# Designing a minibinder for the acetolactate synthase small subunit

Target, the acetolactate synthase small subunit: MRHVISLLIENESGALSRVSGLFSARGYNIESLTVAPTEDASMSRMTIVTSGSDDIIEQITKQLNKLVEVIKVVDISESAHIERELMITKVRATGKDRDEMKRMADIFRARVIDVTDTSYVIELTGNQSKLDAFIDAIEPALILEIVRSGVCGIGRGDRILKV

Starting binder, 82 residues: NEAEKKWKKLEKQAIELQDDYEEKLEKNSEKMDKRNVKKSMKKEEKLTKEFLREMRKLIKEMKKVLKEILEEEEEEEEEENQ

A model of the two together, with the target as the first chain:
């Protein structure tokens, strides 16, 4: 079962390596990992998407909480939450494909953010399923490259992840 | 023309399918708590599979209509060049 785990971590040398090393050492799956500083430069917010049994997720949470640099761990997928991911796709846009790619971007309400004689770069933000649907709609031969940010997640309502 | 009218109708359907899916996901997420999380996750999986299946079907139909549009544009260009 898919889980979205949100962490608040200290920005110390090696903190990211210890978190990722925990997953690697125990063979836990990382489907997505994102990290960026918070408004407090000494701390970062990390989002990890993983799949596992309830026992595996419980083990992951307990082991993360034992790391010195990890301040808080919350499985935000256990309650009301929001997930978003940014995807940037470069596509071939020559001849008839040019009109097709513009129309596909419009269907998904994506943004064309770069244009050359032969290519478009298309930006789309949404949940993973919307991003997957967009890629599925485009003939594979037209896709030149895909860059995905990984998932960012936040709980709904008034609760906050702070020290 | 008729092909462009078909396209606009299908485009509206595709946008509505996305909005309906997103609304259903949001309502399911708003009700989520520790007591019902497994049930809510299963419902999300079902909604997602249905969305992807229906979206794929709709896009396939839209690509057929796009082919008609492009063929009509080619015919119009040939007539203008004669």
């Amino acid at each position: 079962m898919r889980h979205v785990i949100s962490l608040l971590i200290e920005n110390e040398s090696g903190a990211l390596s210890r978190v990722s090393g925990l997953f690697s050492a125990r063979g836990y799956n990382i489907e997505s990992l994102t990290v960026a500083p918070t408004e407090d430069a000494s701390m970062s917010r990390m989002t990890i998407v993983t799949s596992g049994s309830d026992d595996i997720i419980e083990q992951i949470t307990k082991q993360l909480n034992k790391l010195v640099e990890v301040i808080k761990v919350v499985d935000i997928s256990e309650s009301a939450h929001i997930e978003r991911e940014l995807m940037i796709t470069k596509v071939r846009a020559t001849g008839k494909d040019r009109d097709e790619m513009k129309r596909m971007a419009d269907i998904f309400r994506a943004r064309v953010i770069d244009v050359t004689d032969t290519s478009y770069v298309i930006e789309l933000t949404g949940n993973q399923s919307k991003l997957d649907a967009f890629i599925d709609a485009i003939e594979p031969a037209l896709i030149l490259e895909i860059v995905r940010s990984g998932v960012c997640g936040i709980g709904r309502g008034d609760r906050i992840l702070k020290v | 023309n008729e092909a462009e009218k078909k396209w606009k109708k299908l485009e509206k359907q595709a946008i509505e399918l996305q909005d309906d899916y997103e609304e259903k996901l949001e309502k399911n997420s708003e009700k989520m708590d520790k007591r019902n999380v497994k049930k809510s996750m299963k419902k999300e999986e079902k909604l997602t599979k249905e969305f992807l299946r229906e979206m794929r079907k709709l896009i396939k139909e839209m690509k057929k209509v796009l082919k008609e549009i492009l063929e009509e544009e080619e015919e119009e260009e040939e007539e203008e060049n004669q």

The binder lays two helices and their connecting loop across the target. One end of the site is helical, including target Arg103, Met104, Ile107, Phe108, Ala133 and Ala137. The other includes target Met1 to His3 and Ser77 to Arg84. Plausible as they may look, all structures and binding effects here are predictions, not measurements.

Each design mutates the best binder so far, called the working design.

## 1. E4P/K63L

Binder Glu4, in helix 1, forms a salt bridge with target Arg103. Lys63, in helix 2, rests on target Met104 and hydrogen-bonds to the Ala137 backbone. Would E4P/K63L be predicted to bind better or worse than the working design?

Much worse. Pro4 makes no lasting contact, and Leu63 meets target Glu100 and Met104 without the hydrogen bond. Losing these polar links may be costly, and proline can also disturb a helix.

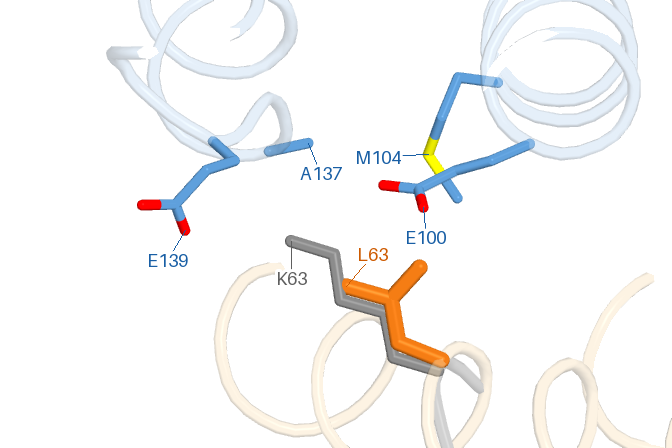
K63L beside target Glu100, Met104 and Ala137, with the old side chain gray, the new one orange and target residues blue. Each close-up shows one of several predicted models, with close polar atoms joined by dashes; some don't hold up in repeat predictions, and the text doesn't count them.

## 2. Q18V/D19E

In helix 1, Gln18 hydrogen-bonds to the target's Ile107 backbone and lies against Phe108, while Asp19 pairs with target Arg109. What happens to predicted binding with Q18V/D19E?

It goes down. Glu19 keeps the salt bridge, but Val18 trades both glutamine contacts for one with target Lys130. Valine's short, nonpolar side chain cannot supply the hydrogen bond, which makes it the likelier cause.

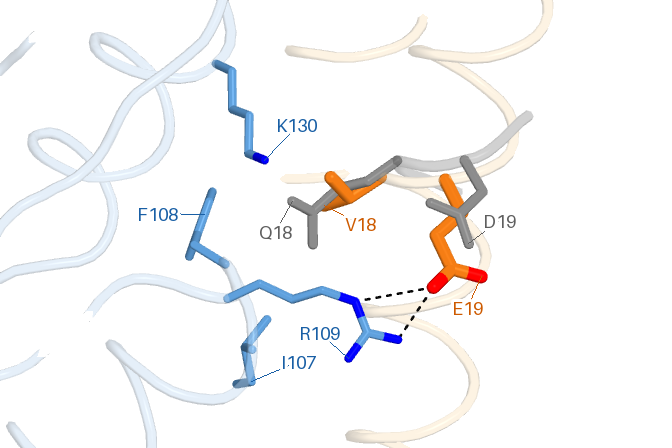
Q18V/D19E with target Ile107, Phe108, Arg109 and Lys130.

## 3. K34R/L66M

Lys34, in the binder's loop, grazes target Glu78. Leu66, in helix 2, sits against target Glu100 and Arg103. Does K34R/L66M make a better or a worse binder?

A far worse one, by prediction. Arg34 still only grazes Glu78. Met66 keeps Arg103 but loses Glu100, and binder Lys63 comes off target Met104. Leucine's branched shape may fit better, though these modest shifts hardly explain so large a drop.

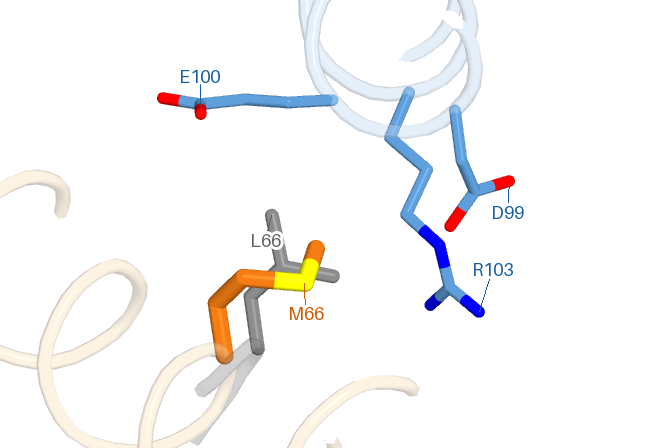
L66M with target Asp99, Glu100 and Arg103.

## 4. L52F/K63Q

Leu52, in helix 2, touches target Ala133, and Lys63 holds target Met104 and the Ala137 backbone. Is binding preserved with L52F/K63Q?

No, it is predicted to fall sharply. Phe52 spreads over target Asp132, Ala133 and Asp136, while Gln63 only brushes its neighbours. The lysine's lost contacts may be responsible, or the rigid ring may sit poorly between the acidic residues.

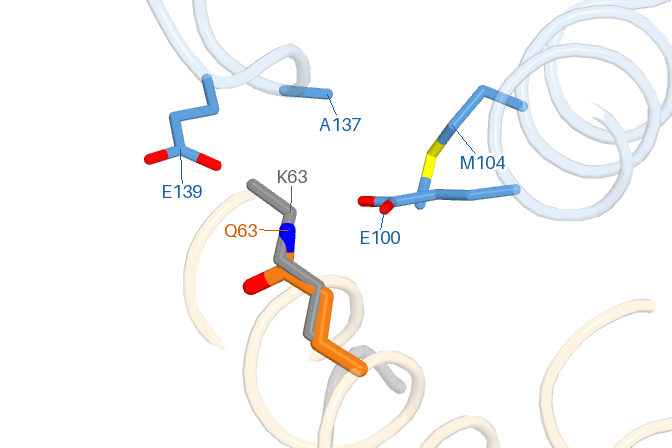
K63Q with target Glu100, Met104 and Ala137.

## 5. A14E/I59Q

Ala14, in helix 1, lightly touches target Ile107. Ile59, in helix 2, nestles against target Met104, Ile107 and Ala137. Does A14E/I59Q hold the target more tightly?

Seemingly not; its predicted grip is far weaker, and no reliable bound arrangement emerges. Both mutations bring polar groups to a hydrophobic patch, where shedding water would probably cost more than it returns.

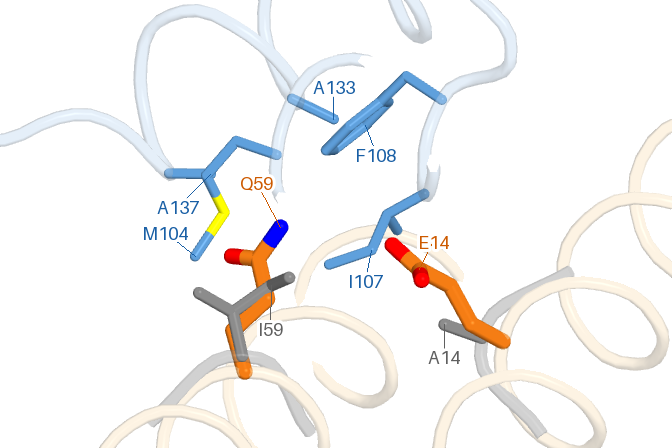
A14E/I59Q laid onto the earlier design's pose, with target Met104, Ile107, Phe108 and Ala137.

## 6. V37A/L52M

In helix 2, Val37 leans on target Glu78 and Leu52 on target Ala133. Would V37A/L52M be expected to bind better or worse than the working design?

Better, and it becomes the working design. Ala37 retains the Glu78 contact, and Met52 reaches target Asp132 as well as Ala133. Methionine's flexibility may suit this surface, and alanine favors a helix more than valine does, but their contributions cannot be separated.

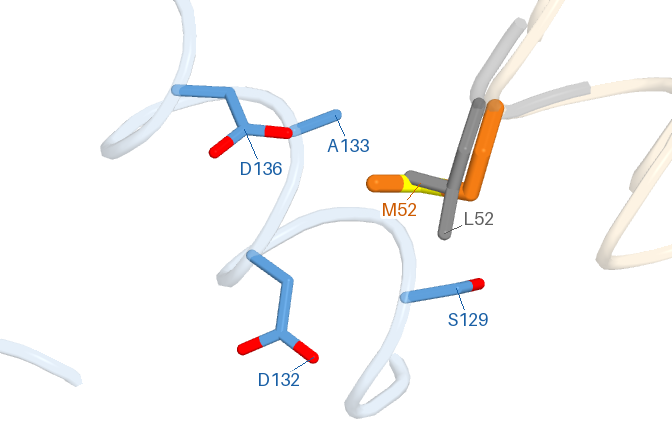
L52M with target Ser129, Asp132, Ala133 and Asp136.

## 7. W7Y/K63R

Trp7, in helix 1, covers target Arg103 and Ile107. Lys63 still engages target Met104 and the Ala137 backbone. What happens to predicted binding with W7Y/K63R?

It drops steeply, leaving no trustworthy pose. Both mutations keep their chemical class, so shape may matter: tyrosine offers less surface than tryptophan, and arginine's broad tip may not fit where lysine's does.

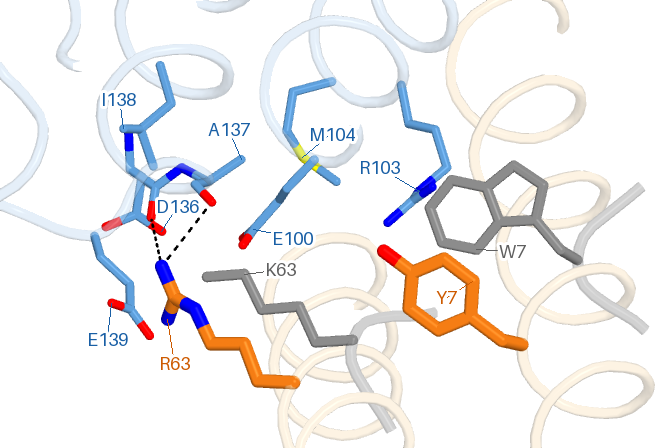
W7Y/K63R with target Glu100, Arg103, Met104 and Ala137.

## 8. Q18E/D19I

Binder Gln18 contacts target Phe108 and the Ile107 backbone, and Asp19 bridges to target Arg109. Does Q18E/D19I give a better or a worse binder?

A worse one, as modelled. Glu18 stays on Phe108 and gains salt bridges to target Arg109 and Lys130, while Ile19 scarcely reaches Arg109. Like valine, charged glutamate cannot donate a hydrogen bond to the backbone, and the new charge pairs apparently do not cover the losses.

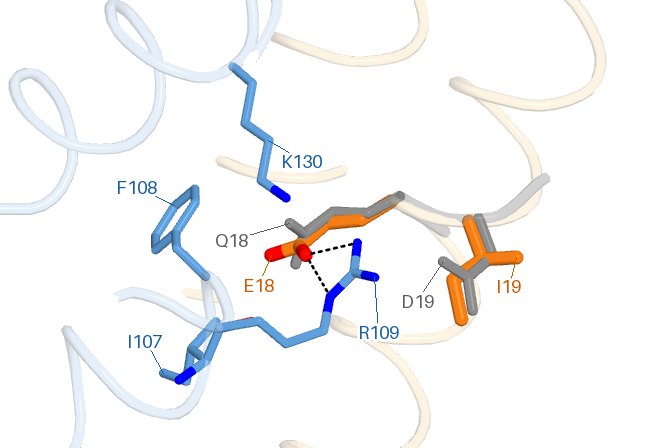
Q18E/D19I with target Ile107, Phe108, Arg109 and Lys130.

## 9. F51R/R56F

In helix 2, Phe51 lies on target Ala133, and Arg56 pairs with target Asp136. Is binding preserved with F51R/R56F?

No, the predicted loss is large. Arg51 leaves Ala133 to hydrogen-bond with target Ser129, and Phe56 finds no steady partner. Binder Gln18 also loses its bond to the target backbone. Replacing nonpolar packing with a charge may unsettle the interface.

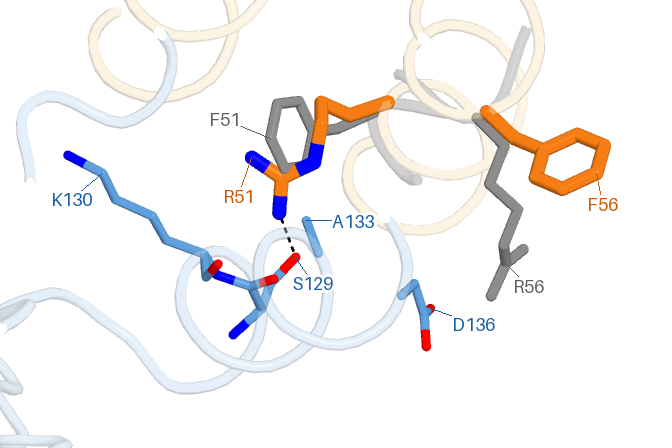
F51R/R56F with target Ser129, Lys130, Ala133 and Asp136.

## 10. E22D/T48I

Glu22, in helix 1, bridges to target Lys130. Thr48, in helix 2, skims target Ser129. Does E22D/T48I hold on more tightly?

Seemingly not; its predicted grip stays similar, and the working design is kept. The shorter Asp22 loses the bridge and just brushes target Asn127, while Ile48 and binder Phe51 now press on Ser129. Either the bridge matters little or the added packing offsets it.

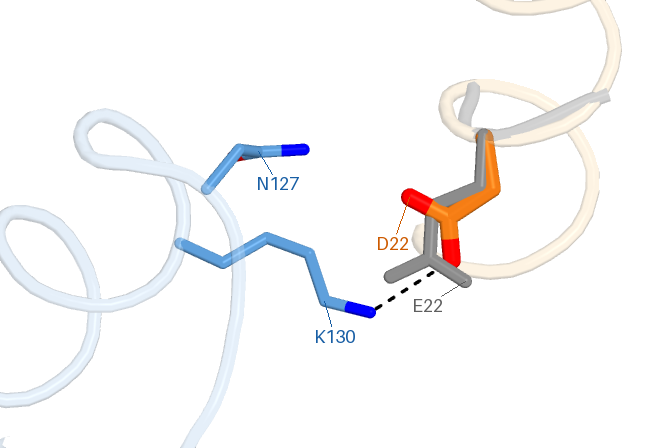
E22D with target Asn127 and Lys130.

## 11. K43E/R56K

In helix 2, Lys43 has no lasting target contact, and Arg56 bridges to target Asp136. Would K43E/R56K be predicted to bind better or worse?

Neither; it is about the same and is not adopted. Neither new residue holds a steady contact, so the Asp136 bridge looks dispensable. This hints that F51R did more of the harm in design 9.

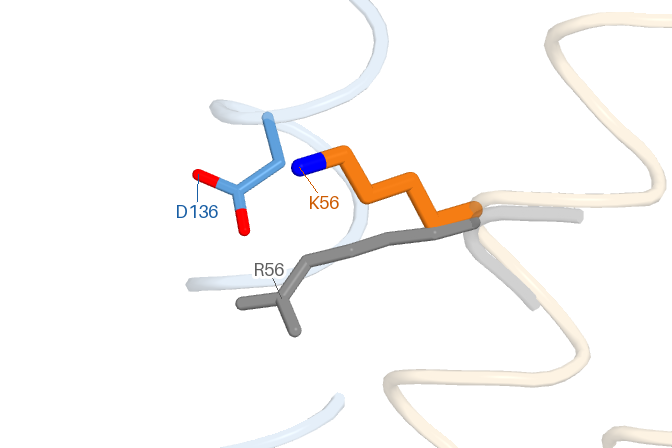
R56K with target Asp136.

## 12. K38R/L66R

In helix 2, Lys38 pairs with target Asp54, and Leu66 rests on target Glu100 and Arg103. What happens to predicted binding with K38R/L66R?

It falls a long way. Arg38 keeps its bridge. Arg66 gains one to target Asp99 but loses Glu100 and puts positive charge beside Arg103, which loses its bridge to binder Glu4. Repulsion may contribute, although neutral Met66 also lost Glu100 in a poor design, suggesting that leucine's fit matters.

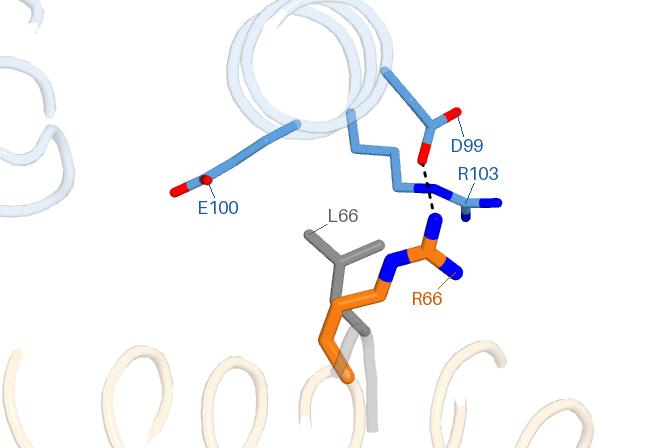
L66R with target Asp99, Glu100 and Arg103.

## 13. W7Q/A37H

Binder Trp7 spans target Arg103 and Ile107, and Ala37 touches target Glu78. Does W7Q/A37H make a better or a worse binder?

A much worse one, in the prediction. His37 keeps Glu78 and adds a hydrogen bond to the target's Ser77 backbone, but Gln7 hardly reaches Arg103. Binder Glu11 picks up Arg103 and Ile107 while Glu4 loses its bridge. Losing the broad tryptophan ring is the likelier cause, consistent with design 7.

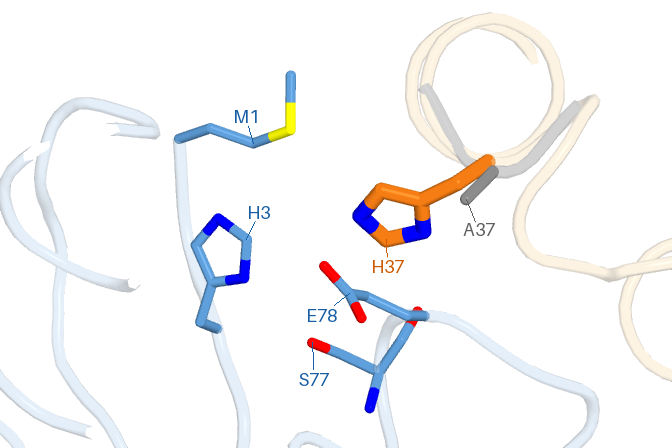
A37H with target Met1, His3, Ser77 and Glu78.

## 14. M32T/M41V

Met32, in the loop, lies against target Glu78 and Ser79. Met41, in helix 2, touches target Met1, Ser77 and Glu78. Is binding preserved with M32T/M41V?

Yes, it is predicted to be essentially preserved, and the working design stands. Thr32 keeps Ser79, and Val41 keeps only Met1. New backbone hydrogen bonds, from binder Thr32 to target Ala80 and binder Lys34 to target Glu78, may compensate for the smaller side chains.

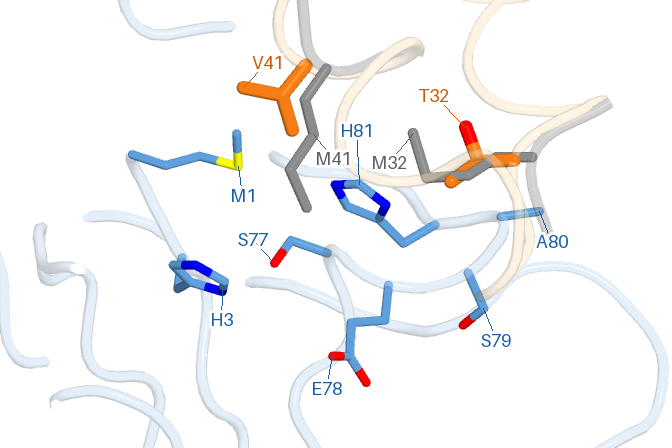
M32T/M41V with target Met1, Ser77, Glu78, Ser79 and Ala80.

## 15. S29T/A37K

Ser29, in helix 1, hydrogen-bonds to target Arg156 and the His81 backbone. Ala37 touches target Glu78. Does S29T/A37K hold on more tightly?

Seemingly not; its computed grip is similar, so it is set aside. Thr29 loses both hydrogen bonds. Lys37 bridges to target Asp54 and Glu78, but binder Lys38 gives up its own bridge to Asp54. Gains and losses may cancel.

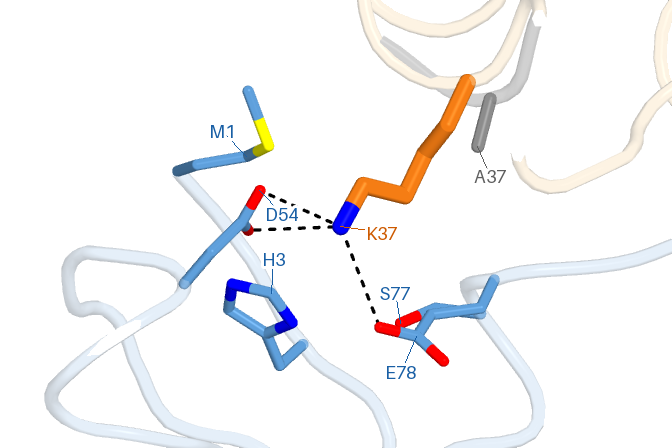
A37K with target Met1, Asp54 and Glu78.

## 16. S29R/M41K

Binder Ser29 bonds to target His81 and Arg156, and Met41 rests on target Met1, Ser77 and Glu78. Would S29R/M41K be expected to bind better or worse than the working design?

Better, and it becomes the working design. Arg29 bridges to target Glu83, hydrogen-bonds to Asn127 and makes a backbone bond with His81, though it nears the like-charged Arg2. Lys41 still lies on target Met1 and Ser77, hydrogen-bonds to His3, Ser77 and the Arg2 backbone, and bridges to Glu78. Both long side chains seem to combine packing with well-matched polar tips, but neither is tested alone.

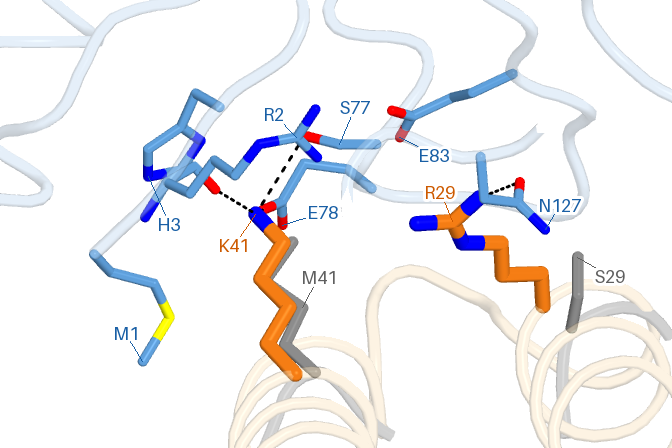
S29R/M41K with target Met1, Arg2, His3, Ser77, Glu78, Glu83 and Asn127.

## The resulting binder

The best design carries S29R/V37A/M41K/L52M. It is predicted to bind far better than the starting binder, with a confidently modelled interface.

Its sequence: NEAEKKWKKLEKQAIELQDDYEEKLEKNREKMDKRNAKKSKKKEEKLTKEFMREMRKLIKEMKKVLKEILEEEEEEEEEENQ

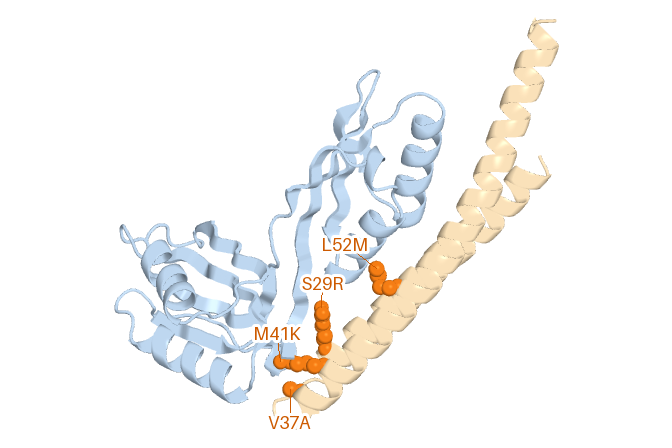
The final complex, with the target pale blue, the binder pale orange and side chains that differ from the start as orange spheres.

## What this target wants

Because the mutations come in pairs, each preference is an inference. Along the target's Glu100 to Phe108 stretch and at Ala133 and Ala137, the predictions favor close nonpolar packing from binder Trp7, Phe51, Ile59 and Leu66. They also favor binder Gln18 and Lys63, which both pack and hydrogen-bond to the target backbone.

The predicted gains come with flexible methionine at binder position 52 alongside alanine at 37, and with long, positive side chains at 29 and 41 facing target Glu83 and Glu78. Binder positions 32 and 43 appear tolerant, as do the salt bridges from 22 and 56.

The predictions argue against bringing polar groups into the hydrophobic patch, shrinking binder Trp7, placing positive charge beside target Arg103, or giving up the backbone bonds of binder Gln18 and Lys63. Near that patch, even conservative mutations appear risky, and extra salt bridges do not seem to make up for a poorer fit.